The target was a bacterial GNAT family N-acetyltransferase.

Target sequence: MEIAYSFDRIPTAQQIIELYNAAGLPRPTHDEKRIQQMYENSNLVVTAWVGEQLVGVSRCITDWVWSCYLADLAVSPDHKTTGIGKRLIELTKEKVGEQTMILLLSVPTAMEYYPKVGFSKENRSFIIHREK

Starting antibody Fv, with VH and VL each numbered sequentially: VH: QVQLVQSGAEVKKPGASVKVSCKAFGYTFIDHSIHWVRQAPGQGLEWVGWISPNSGITRYAQKFQGRVTMTRDTSISTAYMELSRLRSDDTAVYYCARTSDEVGEALDSWGQGTMVTVSS VL: DIQMTQSPSSVSASVGDRVTIACQASQYIGGFLNWYQQRPGKAPQLLIYKASNLQSGVPSRFSGSGSGTDFTLTINSLQPEDFATYYCQQNLTRPRTFGGGTKLEIK

Every structure and outcome described here reflects a computational prediction of the interface, and none was measured in the laboratory.

## Step 1: VL positions 32 and 92

VL Phe32His/Leu92Asp was strongly disfavored relative to the starting design. VL Phe32 had rested against target Glu94 and Lys95, and VL Leu92 against target Trp64 and Lys95. The variant could not be placed reliably on the target. Making these hydrophobic side chains polar probably cost packing, although the effects of the two edits could not be separated.

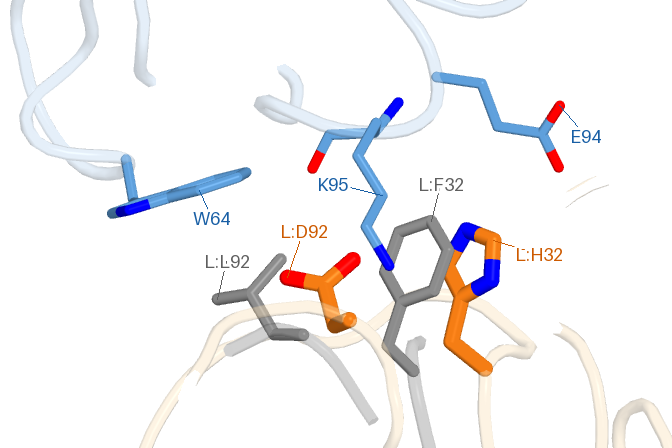
VL Phe32His/Leu92Asp near target Trp64, Glu94 and Lys95, with old side chains in gray, new ones in orange and target residues in blue. These views use one predicted model apiece and draw its polar contacts as dashes; the description keeps to bonds found in a majority of the models.

## Step 2: VL position 32

With VL Phe32Leu, the modelled interaction became weaker, and no dependable binding geometry emerged. Leucine kept this CDR-L1 position hydrophobic, suggesting that the broad, flat ring itself mattered for covering target Glu94 and Lys95.

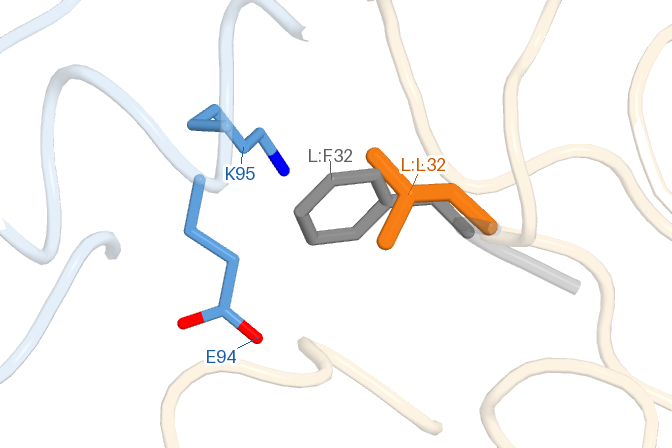
VL Phe32Leu beside target Glu94 and Lys95.

## Step 3: VL position 92

VL Leu92Trp was predicted to destabilize the complex. The CDR-L3 leucine had fitted against target Trp64 and Lys95, where a rigid indole may have been too bulky. The tryptophan's own contacts remained uncertain.

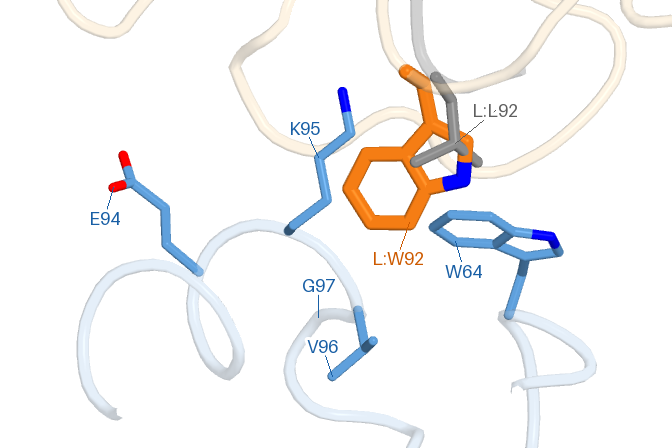
VL Leu92Trp with target Trp64 and Glu94 to Gly97.

## Step 4: VL position 32

The calculation heavily disfavored VL Phe32Glu and gave no trustworthy arrangement of the complex. Besides removing the ring, the edit would have put a negative charge beside target Glu94, and that repulsion plausibly outweighed any attraction to target Lys95.

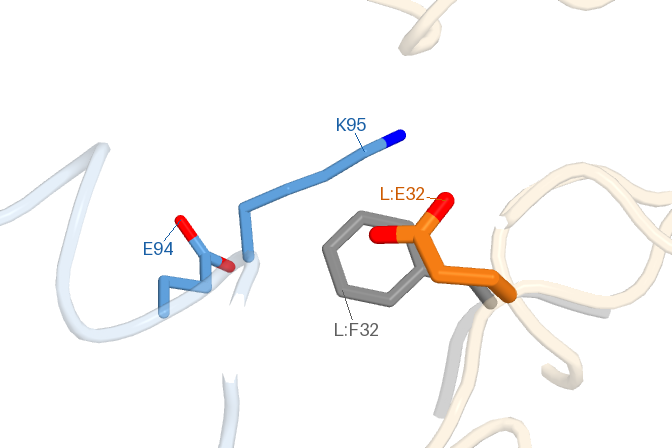
VL Phe32Glu next to target Glu94 and Lys95.

## Step 5: VH position 105

VH Glu105Arg made the modelled interaction much weaker. The CDR-H3 glutamate had contacted target Phe7 and Asp8 and, despite the nearby like charge of Asp8, formed a salt bridge with target Lys95. Arginine could not be located with confidence, but it presumably turned that bridge into a repulsion.

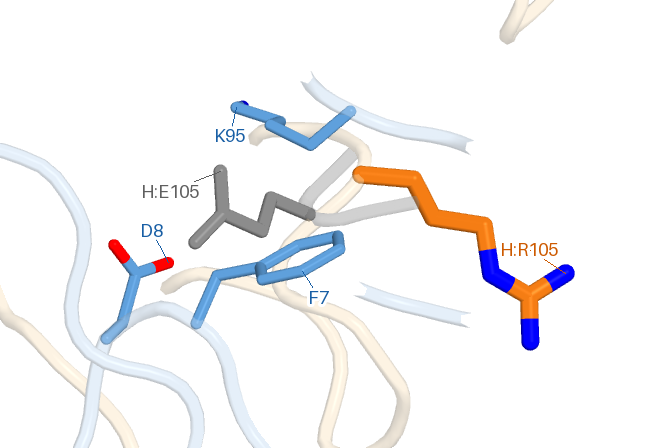
VH Glu105Arg among target Phe7, Asp8 and Lys95.

## Step 6: VH position 55

A large destabilization was predicted for VH Ser55Pro. The CDR-H2 serine had hydrogen-bonded to the backbone of target Ile10, whereas the variant had no well-defined binding mode. Proline lacks both a hydroxyl and an amide hydrogen, so it probably lost this bond and may also have distorted the loop.

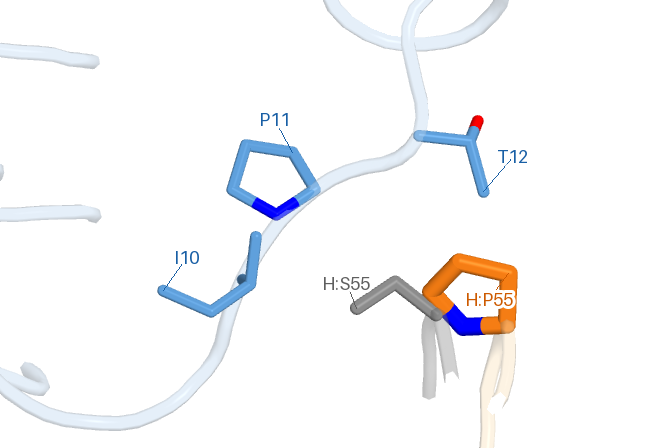
VH Ser55Pro alongside target Ile10, Pro11 and Thr12.

## Step 7: VL position 32

VL Phe32Asn was disfavored by the calculation, and its contacts could not be assigned. A small, neutral amide would avoid the repulsion proposed for glutamate, but it seemed unable to replace the ring's packing on target Glu94 and Lys95.

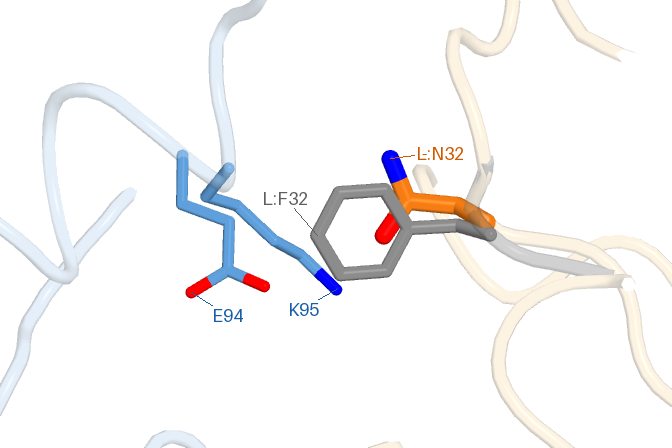
VL Phe32Asn facing target Glu94 and Lys95.

## Step 8: VH position 52

VH Ser52Lys sharply weakened the modelled interaction. The serine had formed a hydrogen bond to the main chain of target Ile10, which requires a close approach. No reliable complex was obtained with lysine, whose long, charged side chain probably lacked room there.

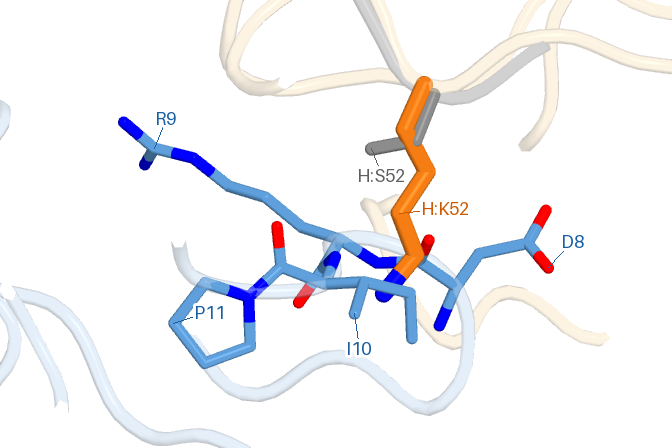
VH Ser52Lys, superimposed on the earlier design's pose, with target Asp8 to Pro11.

## Step 9: VH position 33

VH Ser33His was predicted to destabilize the complex severely. The CDR-H1 serine had sat against target Asp8, hydrogen-bonding to its side chain and backbone. The variant's placement was unresolved, but an imidazole ring would likely crowd this aspartate, which also formed salt bridges with VL Arg94 and Arg96.

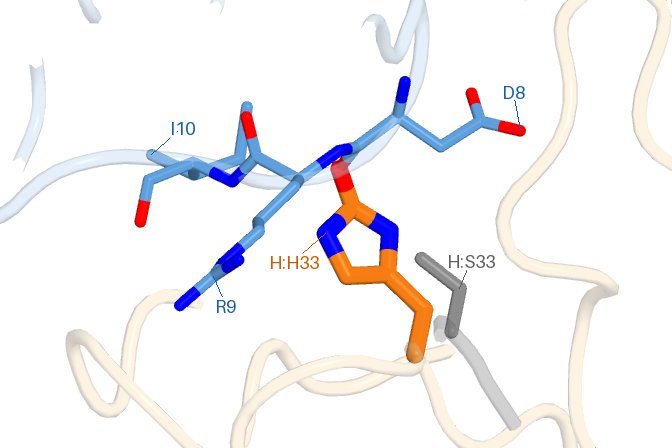
VH Ser33His with target Asp8, Arg9 and Ile10.

## Step 10: VH position 52

The calculation disfavored VH Ser52Trp, leaving the starting sequence as the best design so far. As with lysine, no convincing geometry was found. Both results suggested that the backbone around target Ile10 suited a small hydrogen-bonding partner at this position.

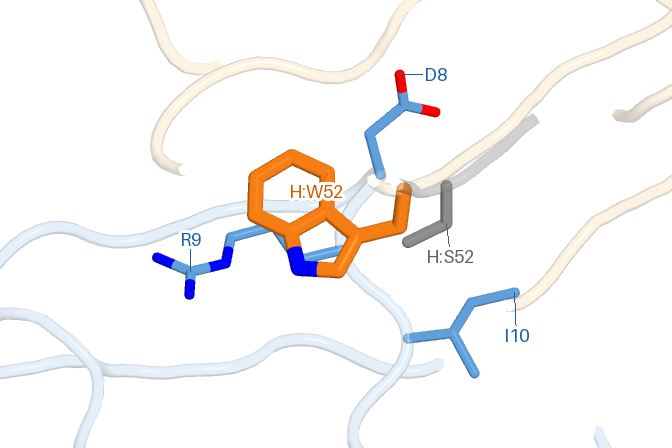
VH Ser52Trp near target Asp8, Arg9 and Ile10.

## Step 11: VL position 32

VL Phe32Trp made the modelled interaction much stronger and was carried forward. Tryptophan kept the packing on target Glu94 and Lys95, reached target Phe7 and hydrogen-bonded to the Lys95 backbone. Elsewhere, VH Ser55 gained contact with target Thr12. The indole offers a wider aromatic face than phenylalanine as well as an NH donor, a combination that probably explained the gain.

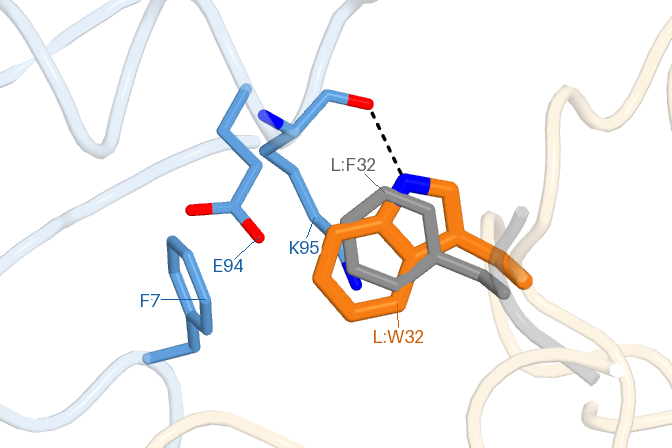
VL Phe32Trp with target Phe7, Glu94 and Lys95.

## Step 12: VL positions 28 and 32

VL Tyr28Phe/Trp32Tyr was strongly disfavored against the best design so far. VL Tyr28 had lain against target Gln99, while VL Trp32 had spanned target Phe7, Glu94 and Lys95. Neither replacement could be positioned reliably. Losing the indole's reach and hydrogen bond was a plausible cause, but removal of the hydroxyl at VL position 28 may also have contributed.

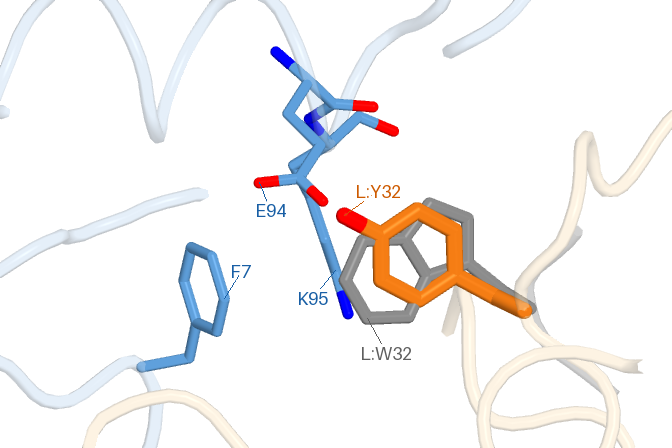
The VL Trp32Tyr edit with target Phe7, Glu94 and Lys95.

## Step 13: VH position 54

With VH Asn54Tyr, the modelled interaction became far weaker. Asparagine had touched target Arg9 and hydrogen-bonded to target Gln15 and the Ile10 backbone. The new contacts were uncertain, but a large phenol ring was unlikely to reproduce the bonding of a compact amide.

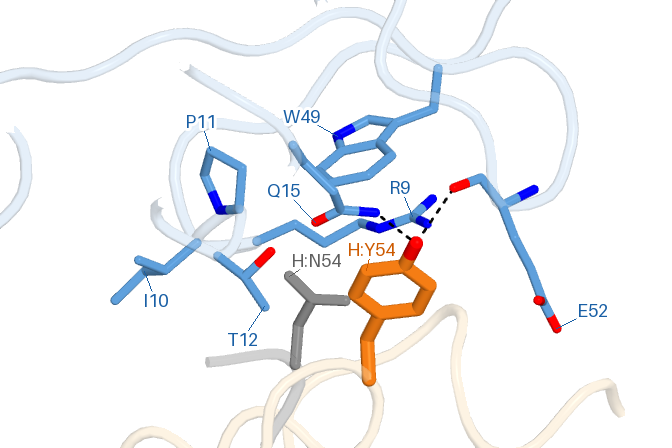
VH Asn54Tyr amid target residues including Arg9, Ile10 and Gln15.

## Step 14: VH position 57

VH Ile57Leu was predicted to stabilize the complex and was retained. Isoleucine had contacted target Ile10, and leucine preserved this contact while also reaching target Glu40. Moving the branch point one carbon outward apparently let a side chain of the same size fit the surface better.

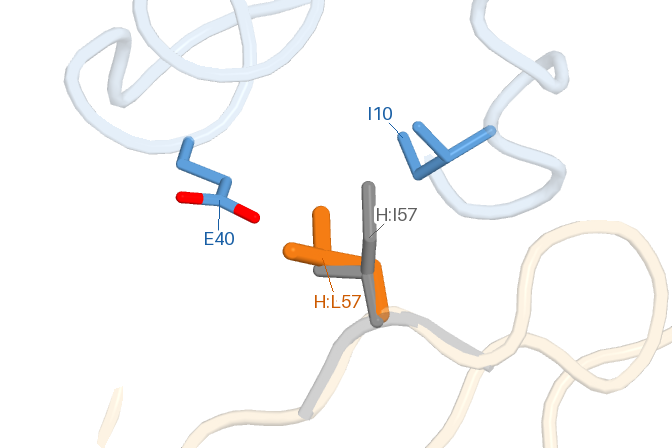
VH Ile57Leu beside target Ile10 and Glu40.

## Step 15: VH position 33

The calculation favored VH Ser33Gly, which joined the best design so far. Serine had packed against and hydrogen-bonded to target Asp8, whereas glycine bonded to it through the main chain. VH Trp50 also gained a hydrogen bond to that aspartate, and VH Ile30 came against target Arg9. Together with the histidine result, this suggested that space mattered more here than a hydroxyl.

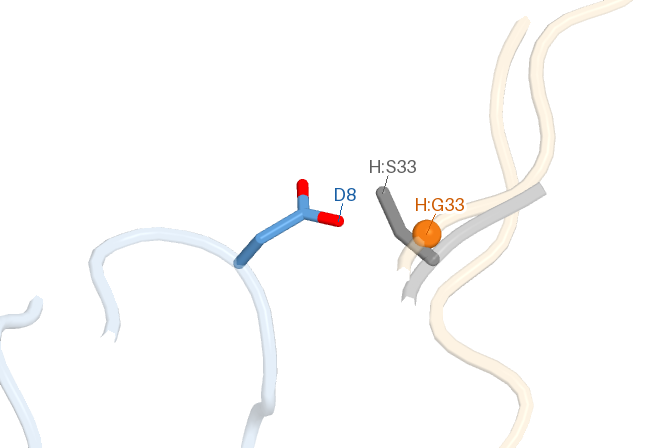
VH Ser33Gly next to target Asp8.

## Step 16: VH positions 99 and 101

VH Thr99Ser/Asp101Pro strengthened the modelled interaction, and both edits were kept. Serine retained threonine's hydrogen bond to target Asp8 without its packing. Proline rested on target Ser6, whereas the aspartate it replaced had lacked a consistent partner.

Hydrogen bonds also appeared between VH His35 and target Asp8, VH Glu105 and target Ser6, and the VH Ile30 backbone and target Arg9. In exchange, VH Trp50 lost its bond to target Asp8, and VH Ile30 and Ser55 lost packing on target Arg9 and Ile10, respectively. Proline may have stiffened CDR-H3 while serine relieved crowding, but neither edit was tested alone.

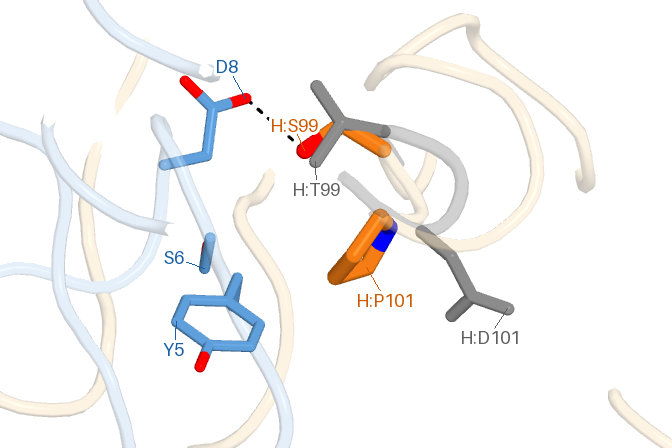
VH Thr99Ser/Asp101Pro with target Tyr5, Ser6 and Asp8.

## Step 17: VH position 31

VH Asp31Ser left the modelled interaction essentially unchanged and was not adopted. A salt bridge with target Arg9 gave way to simple packing against the same residue. The charge pair therefore seemed to add little, as is common when water competes for both partners.

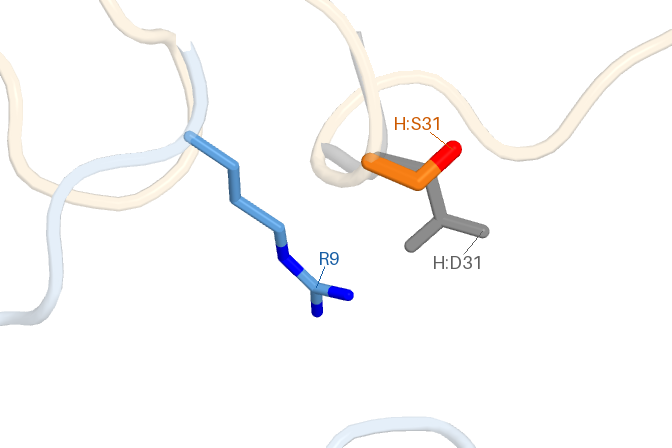
VH Asp31Ser beside target Arg9.

## The resulting design

The best design overall combined VL Phe32Trp with VH Ser33Gly/Ile57Leu/Thr99Ser/Asp101Pro. It was strongly favored over the start by the calculation, and its interface was predicted with confidence.

Final sequence: VH: QVQLVQSGAEVKKPGASVKVSCKAFGYTFIDHGIHWVRQAPGQGLEWVGWISPNSGLTRYAQKFQGRVTMTRDTSISTAYMELSRLRSDDTAVYYCARSSPEVGEALDSWGQGTMVTVSS VL: DIQMTQSPSSVSASVGDRVTIACQASQYIGGWLNWYQQRPGKAPQLLIYKASNLQSGVPSRFSGSGSGTDFTLTINSLQPEDFATYYCQQNLTRPRTFGGGTKLEIK

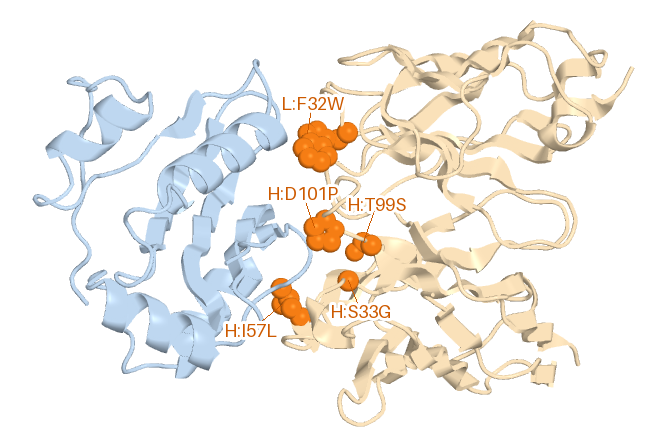
The whole final complex, with the target in pale blue, the binder in pale orange and side chains that differ from the start as orange spheres.

Two regions of the target carried most of the modelled interface. At the helical Glu94 and Lys95, the predictions favored tryptophan at VL position 32 and leucine at VL position 92, while VL Lys50 paired with target Glu94. Along the target loop from Phe7 to Thr12, they favored compact hydrogen-bonding residues at VH Ser52, Asn54 and Ser55, leucine at VH position 57 and glutamate over arginine at VH position 105. Target Asp8 was held by VL Arg94 and Arg96 and by VH His35 and Ser99, and the preferred surroundings were glycine at VH position 33 and the VH Ser99/Pro101 pair. The charge at VH position 31 appeared dispensable.

The predictions argued against smaller or acidic side chains at VL position 32, proline at VH position 55, and added bulk at VL position 92 or VH positions 33, 52 and 54. Overall, they favored a broad aromatic face against the target's helix and small side chains where the binder closely approached the backbone of its loop.